Q: A tryptophan sits on a strand of the target site, in a surface rich in phenylalanine and leucine. It belongs to a DUF4292 domain-containing protein, paired here with a 74-residue minibinder.

The target sequence: MFFLFALFLADFERYVKVDGEENLTKGEIYYISPFHFYLNVKEPLRQVFFERGDTLIIYYPLHKKAFKFHLLNPFSLPLLAEVKPVNITLLRLGMRILRKETNGERNRFIWTSSAGEYVEIEEEKGHIVYFKYLHKKTGLKTEINFSKFIKIENSWIPTEITATGSGRGKRVRQKWLFYNVRTDIAIPDSIKNFKIPQGIPVEVGEL

The starting binder: MSKKKEKEKLWKKVKEIYKEIFKEFSEFFDEIEEDRNDDDDDADYLFYIIIALFAPFFGILMTKVDKYILRVLE

Structure prediction before any mutation:
Amino acid sequence: MFFLFALFLADFERYVKVDGEENLTKGEIYYISPFHFYLNVKEPLRQVFFERGDTLIIYYPLHKKAFKFHLLNPFSLPLLAEVKPVNITLLRLGMRILRKETNGERNRFIWTSSAGEYVEIEEEKGHIVYFKYLHKKTGLKTEINFSKFIKIENSWIPTEITATGSGRGKRVRQKWLFYNVRTDIAIPDSIKNFKIPQGIPVEVGEL
Amino acid sequence: MSKKKEKEKLWKKVKEIYKEIFKEFSEFFDEIEEDRNDDDDDADYLFYIIIALFAPFFGILMTKVDKYILRVLE
């Protein structure tokens, strides 16, 4: 129905800072599509996050415990910086460009909505390098920087992503680093259609 | 003797932490949707709103749950 999202496999490191504490996780990711991913966290705690559509499985292999959640609001990871899908999404949200500024190699776009939403996008050489969302009524703000791009087929994939968010008295900063990035690989069925191993106690729920 | 019951209690707490974090996320989401017109179903519409809102909450989710499990179940 619309944009080709890059499928990729990578090793990752993720740094999170919240409430003055820094945390590092390491693992691998199979990013199949925005709502279909398999995240294998290896450090500090072995766990698998698998989302497909509105289903999220969280599996703890060393503890032999799993959760199977129905998602009322499916989510994606902030891993792709492609201009066209973002523009179409903003248009579907009823947003309009308020301002365009060009400074050398960068184009900066300000989008706004009648609901007091503001989005700032900077693009360089056909991909997004900076994204900002502000919801004026609540003060919710998110900023994402994308850098260290690699080109794979028809897609630019950022290998460094820094995201910060604030709202309701909370502030979070996270940074993703991807390495050993591969595309155009056969995804094992055990990953693509991941299922909780037989005999594992499963808690079901809704999120 | 109740090592099994202790672990079940701890995993129920893990489930509640996930629920609490996602409930807070859902409340933000509902506030944003309240301000918008009713339109067609838009999975793509939610894609970048979710990215904009979820990036910080996903970090909280992973950190908060991991710390609880490591502190209590290890």

How should I read the results?

A: Every structure and effect is computed, and none has experimental confirmation. The binder meets the target mainly through two helices. Each variant is compared with the parent, the best design so far.

Q: Is p.Val14Tyr with p.Ile51Tyr predicted to be deleterious to binding?

A: Yes, severely. In the binder's first helix, Tyr14 touches target Phe67 as valine does. In the second, Tyr51 trades target Pro78 for Leu80 and Phe131, hydrogen bonding to the Leu80 backbone. The rings may be too bulky, but the contacts alone don't explain the loss.

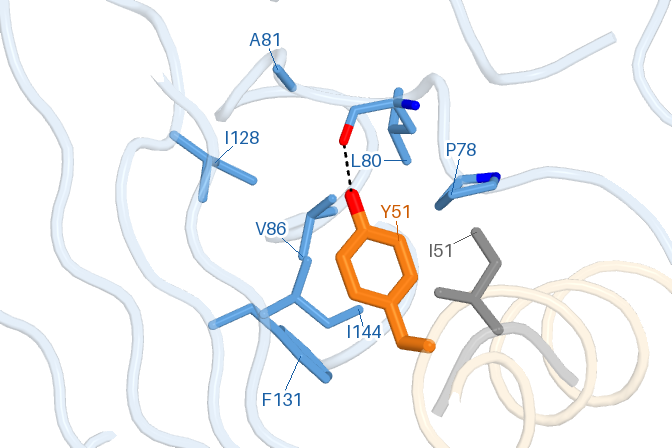
The p.Ile51Tyr change near Pro78, Leu80 and Phe131, with the old side chain gray, the new one orange and target residues blue. In every panel, a dashed line is a polar contact in that particular model; the description keeps to bonds found in a majority of the models.

Q: Which direction does predicted affinity move with p.Pro56Leu and p.Lys67Gln?

A: Upward, so this becomes the parent. In the second helix, Leu56 keeps proline's contacts with target Gly165 and Val172 and adds Ser166 and Lys170, perhaps covering that strand surface better. Binder Gln67 replaces a salt bridge to target Glu21 with a hydrogen bond. Either change could be responsible.

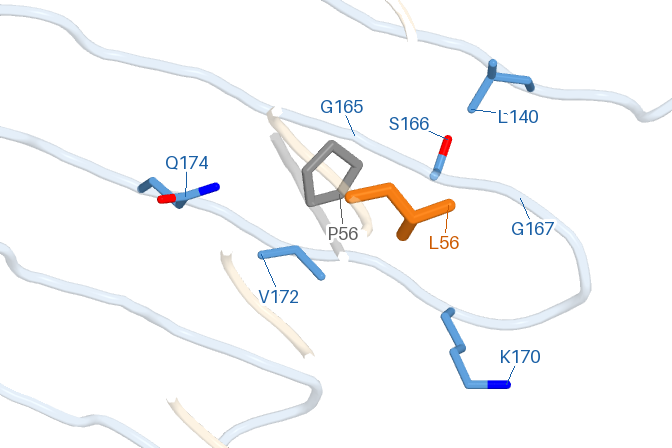
The p.Pro56Leu change beside target Gly165, Ser166, Lys170 and Val172.

Q: Is the variant with p.Glu31Gln and p.Gly59Asp a stronger binder in the model?

A: No, far weaker. Binder Gln31 stays against target Thr138 but loses the salt bridge to Arg168. Binder Gly59 lies near target Val16, Val18 and Val172, whereas aspartate presses on Gln174, probably bringing charge into a tight, oily spot.

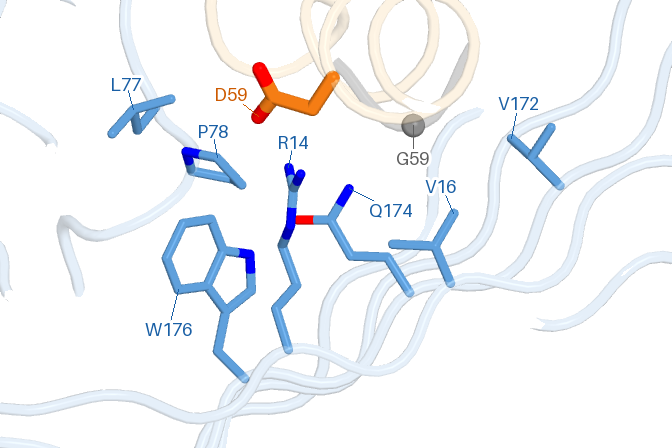
The p.Gly59Asp change among target Val16, Val172 and Gln174.

Q: What is your best estimate for p.Glu31Arg, p.Phe47Trp and p.Ala55Ser: do they strengthen, weaken or preserve binding?

A: They weaken it greatly, by this estimate. Binder Arg31 loses target Thr138 and Arg168, whose charge it now shares. Trp47 gives up target Pro78 and finds no lasting partner. Ser55 keeps a backbone hydrogen bond to target Gln174 but loses alanine's fit against Ala163 and Thr164. All three losses may contribute.

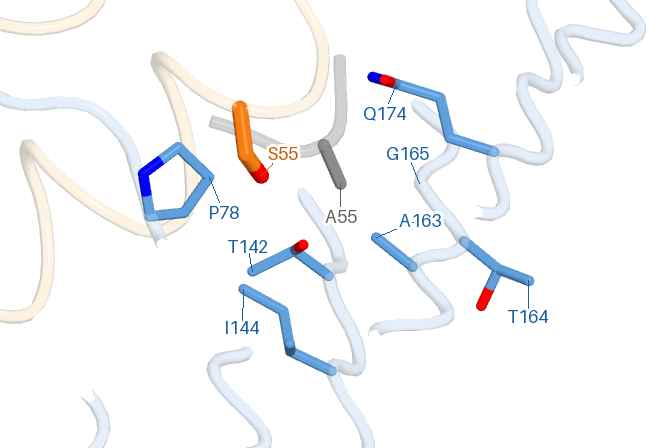
The p.Ala55Ser change near target Ala163, Thr164 and Gln174.

Q: Are p.Phe22Trp, p.Glu24Tyr and p.Leu70Phe together expected to harm binding?

A: Yes, they are deleterious. Binder Trp22 keeps target Leu71 and Leu207 but loses Phe75. Tyr24 exchanges a salt bridge with target Lys170 for packing there and on Arg168, plus a hydrogen bond to the Gly167 backbone. Phe70, like leucine, meets target Pro44 and Leu45. The added bulk apparently fails to repay the losses.

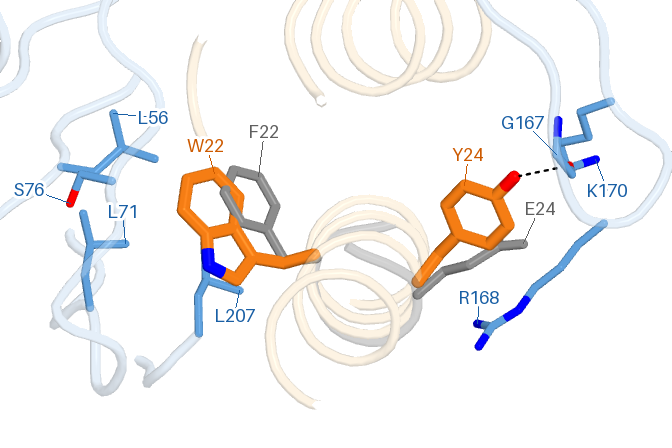
The p.Phe22Trp and p.Glu24Tyr changes with target Leu71, Arg168, Lys170 and Leu207.

Q: Where does modelled affinity go with p.Phe25Tyr, p.Phe47Leu and p.Tyr48Phe?

A: Upward, and all three carry forward. Binder Tyr25 stays on target Pro74 and Phe75, adding a hydrogen bond to the Pro74 backbone. Leu47 moves from target Pro78 to Phe3, Phe5, Pro34 and Phe35. Phe48, lacking the hydroxyl, leaves target Thr89 and adds Met95, Val119 and Tyr133 to Leu90, Leu93 and Phe131. Better nonpolar burial is plausible, though no change is tested alone.

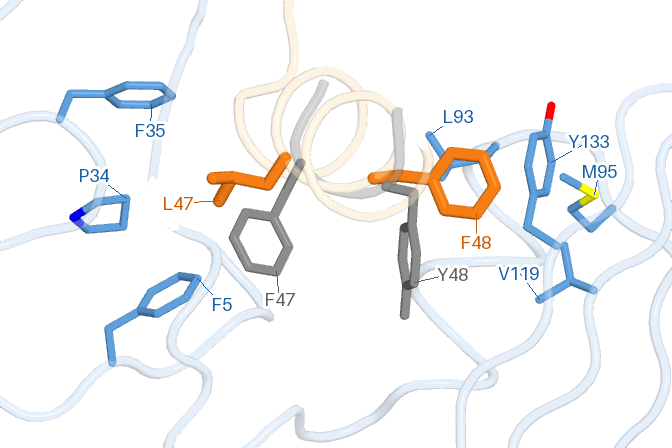
The p.Tyr48Phe and p.Phe47Leu changes among target Phe5, Phe35, Met95 and Tyr133.

Q: Does the variant with p.Phe28Met and p.Thr63Ser bind more strongly in the prediction?

A: No, about as well, so the parent stays. Binder Met28 retains target Arg168 but drops Thr138, Leu140 and Gly167. Ser63 keeps target Asn23 and shifts from Val18 to Val16. The lost contacts seem dispensable.

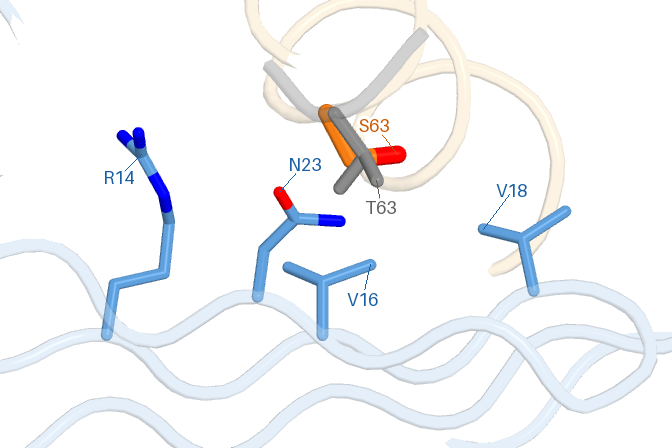
The p.Thr63Ser change near target Val16, Val18 and Asn23.

Q: Would you estimate that p.Lys15Phe with p.Ile50Ser strengthens, weakens or preserves binding?

A: Preserves it, by this estimate. Binder Phe15 loses the salt bridge to target Glu203 and the hydrogen bond to Val204, but lies against both, along with Phe67, Phe69 and Gly205. Ser50 leaves target Pro74 and Phe75, keeps Phe35 and hydrogen bonds to Ser76. These trades may balance.

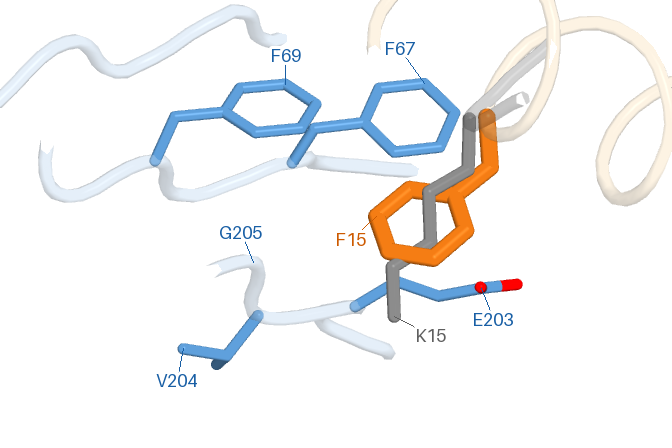
The p.Lys15Phe change beside target Phe67, Phe69 and Glu203.

Q: Is the combination of p.Leu53Glu, p.Phe54Tyr and p.Gln67Glu computed to be deleterious?

A: Yes, strongly. Binder Glu53 puts a charge against nonpolar target Leu140, and Glu67 sits near the like charge of target Glu21. Tyr54 gains a hydrogen bond to target Trp176 but loses the backbone bond to Gln174. The two acids are plausible culprits.

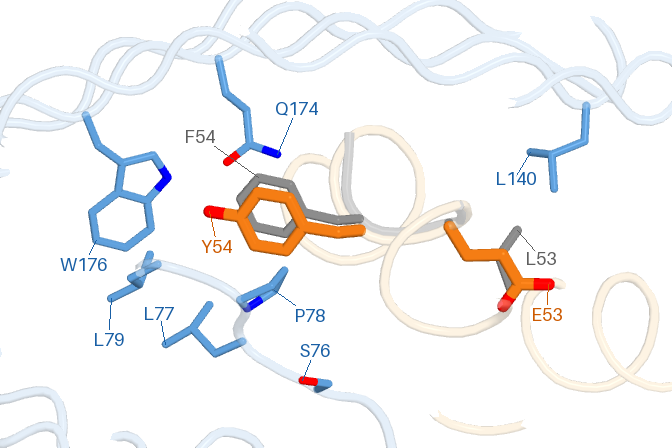
The p.Phe54Tyr and p.Leu53Glu changes near target Pro78, Leu140 and Trp176.

Q: Which way do p.Phe22Gly, p.Glu27Pro and p.Leu56Phe move predicted affinity?

A: Sharply downward. Binder Gly22 abandons target Leu71 and Phe75 and only grazes Leu207. Pro27 loses the salt bridge to target Arg168. Glycine and proline also tend to destabilize helices, so the first helix may suffer. Phe56 keeps leucine's partners and adds target Gly167.

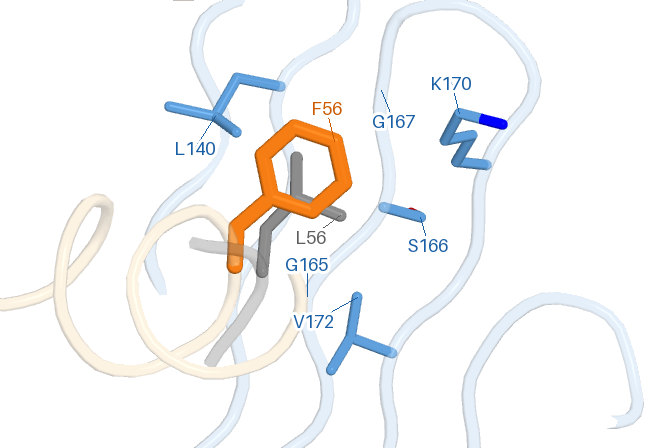
The p.Leu56Phe change against target Gly165, Gly167 and Val172.

Q: Is the variant with p.Phe22Leu, p.Thr63Ser and p.Asp66Thr a stronger predicted binder?

A: No, it is comparable. Binder Leu22 keeps target Leu71, Phe75 and Leu207 and adds Leu56 and Phe69, so a ring seems unnecessary. Ser63 exchanges target Val18 and Asn23 for Val16 and a hydrogen bond to Arg14. Thr66 preserves the hydrogen bond to target Gln47 and touches Leu45.

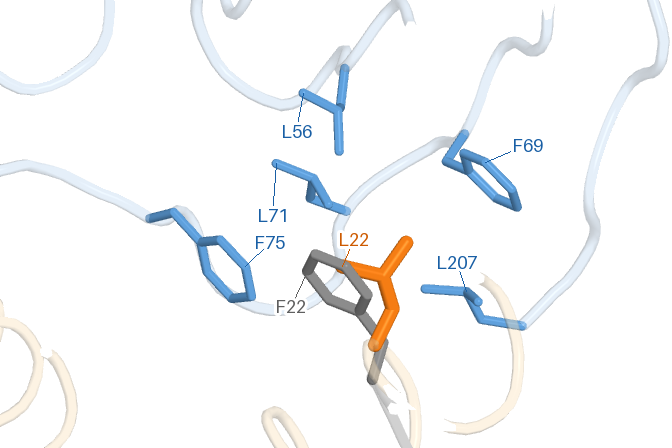
The p.Phe22Leu change among target Leu71, Phe75 and Leu207.

Q: What is your estimate of binding with p.Phe48Ala and p.Ala52Gly?

A: It weakens, by this estimate. Binder Ala48 scarcely reaches the pocket around target Leu90, Leu93 and Phe131 that phenylalanine fills. Gly52 loses its packing on target Tyr133 and its backbone hydrogen bond to Thr142. Both probably leave gaps.

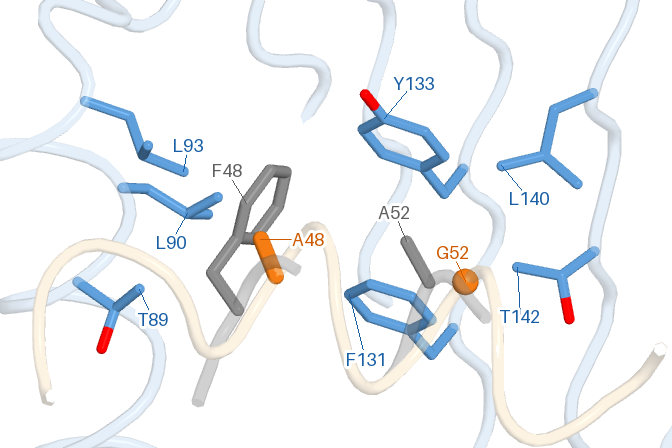
The p.Phe48Ala and p.Ala52Gly changes near target Leu93, Phe131 and Tyr133.

Q: Does the model find p.Asp30Asn with p.Ala55Glu deleterious?

A: Yes, predicted binding falls. Binder position 30 only brushes target Asn73 either way. Glu55 leaves target Thr164, reaches Pro78, Thr142 and Ile144, and adds a hydrogen bond to Gln174. Burying its charge probably costs more than those contacts return.

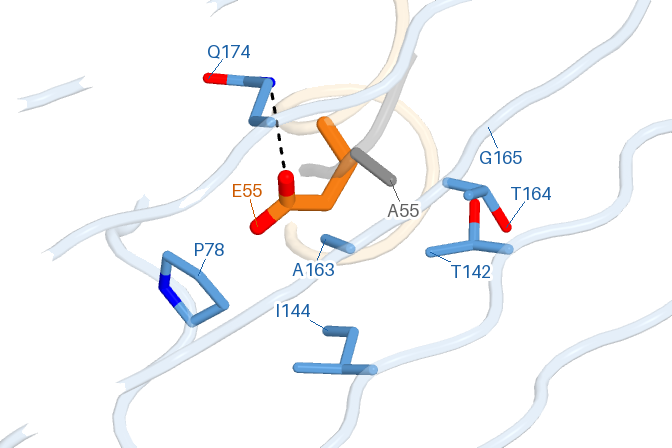
The p.Ala55Glu change among target Pro78, Ile144, Ala163 and Gln174.

Q: In which direction does computed affinity shift with p.Tyr25Trp, p.Leu47Phe and p.Phe48Met?

A: Downward. Binder Trp25 moves its packing and hydrogen bond from target Pro74 to Asn73. Phe47 loses target Phe3 and Phe5. Met48 gains target Phe2 but loses Leu90, Leu93 and Val119. All remain hydrophobic, which suggests that shape matters too.

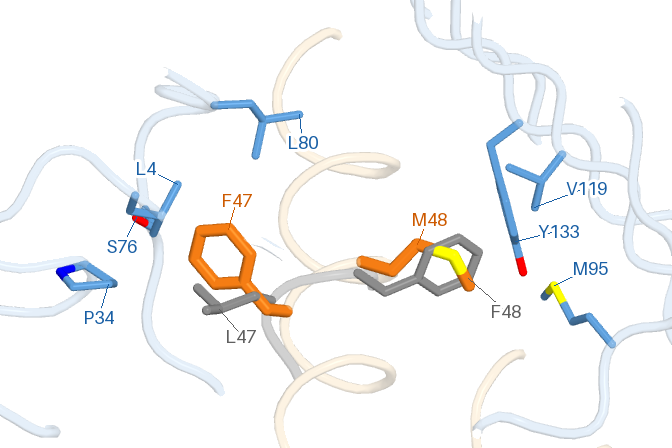
The p.Phe48Met and p.Leu47Phe changes near target Pro34, Met95 and Val119.

Q: Is the variant with p.Lys15Phe and p.Ser26Asn expected to bind more strongly?

A: No, about equally. Binder Phe15 again replaces polar bonds with packing along target Glu203 to Gly205, suggesting the salt bridge is optional. Asn26 hydrogen bonds to target Asn73 just as serine does.

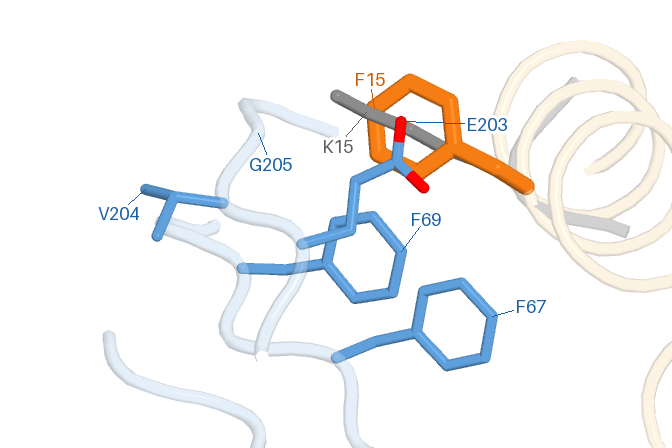
The p.Lys15Phe change with target Glu203, Val204 and Gly205.

Q: By your estimate, do p.Lys15Arg, p.Phe29Glu and p.Ile32Val strengthen, weaken or preserve binding?

A: They weaken it, in this prediction. Binder Arg15 keeps the salt bridge to target Glu203 but not the bond to Val204. Glu29 loses the ring's packing on target Asn73 and Pro74, and Val32 keeps His135 but loses Tyr133. Binder Tyr25 also leaves target Pro74 and Phe75, so thinner packing along the first helix is a likely cause.

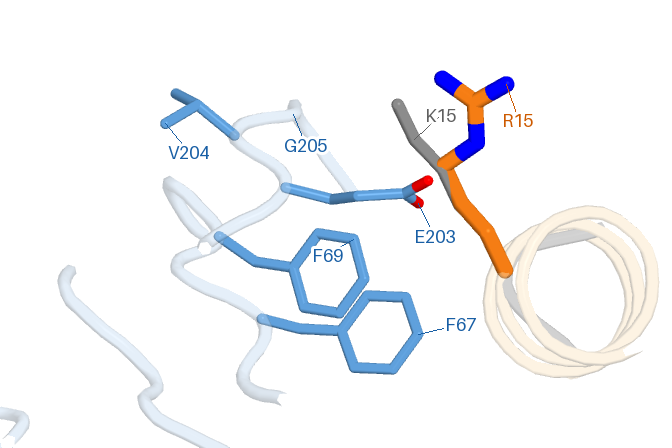
The p.Lys15Arg change beside target Phe67, Phe69 and Glu203.

Q: Is p.Phe28Met with p.Phe54Trp predicted to hurt binding?

A: No, it is neutral. Binder Met28 keeps target Thr138, Leu140 and Arg168, losing Gly167. Trp54 loses the backbone bond to target Gln174 but adds Leu79, Ile144 and Ile161 to Pro78, Ala163 and Trp176. That pocket appears to have spare room.

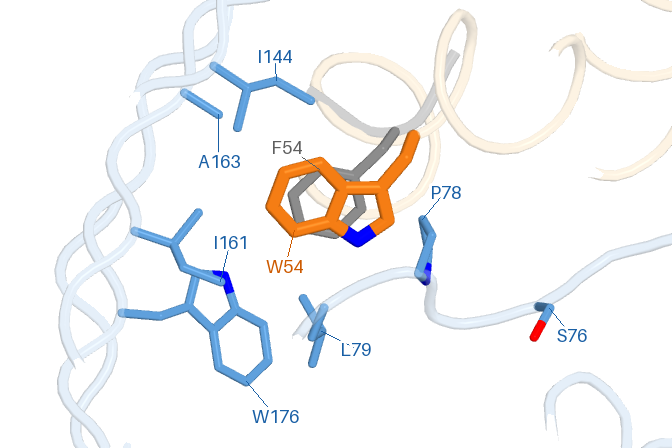
The p.Phe54Trp change among target Leu79, Ile144, Ile161 and Trp176.

Q: Where does predicted affinity move with p.Ser26Asn and p.Ile51Thr?

A: It stays about level. Binder Asn26 retains the hydrogen bond to target Asn73. Thr51 loses target Phe3 but keeps Pro78, Leu80 and Phe131, so a compact, branched side chain seems sufficient.

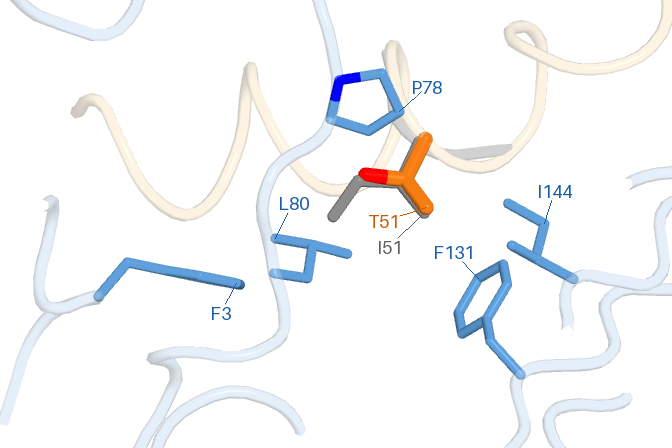
The p.Ile51Thr change near target Phe3, Pro78, Leu80 and Phe131.

Q: Which design is best overall?

A: The one carrying p.Phe25Tyr, p.Phe47Leu, p.Tyr48Phe, p.Pro56Leu and p.Lys67Gln. Its predicted binding is far better than the starting design's, and its modelled interface is confident.

Its sequence: MSKKKEKEKLWKKVKEIYKEIFKEYSEFFDEIEEDRNDDDDDADYLLFIIIALFALFFGILMTKVDQYILRVLE

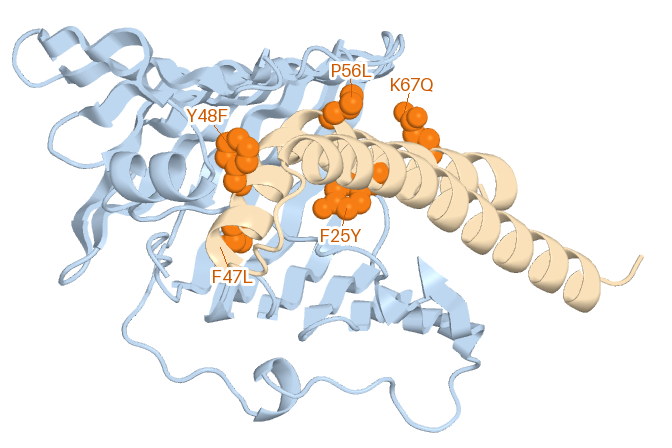
The whole final complex, with the target pale blue, the binder pale orange and side chains that differ from the start as orange spheres.

Q: What does this target want from a binder?

A: The predictions favor a well-fitted nonpolar core on the second helix: Leu47 against the target's phenylalanine cluster, Phe48 in the pocket by Leu93 and Phe131, a compact residue at binder position 51, phenylalanine or tryptophan at 54 beside target Trp176, and Leu56 over target Val172. They also favor keeping binder Ala52, Ala55 and Gly59 small, and Gln67 neutral near target Glu21.

On the first helix, they favor phenylalanine or leucine at 22, Tyr25 and Phe29 around target Pro74, and retaining Glu27 and Glu31 near target Arg168. Binder positions 15, 26, 28, 50, 63 and 66 tolerate the replacements tried.

Since changes come in groups, individual blame is inferred. With that caution, the predictions argue against acids at binder positions 29, 53, 55, 59 and 67, glycine or proline within the first helix, oversized rings at 22, 47 and 51, and emptying the pocket that Phe48 fills.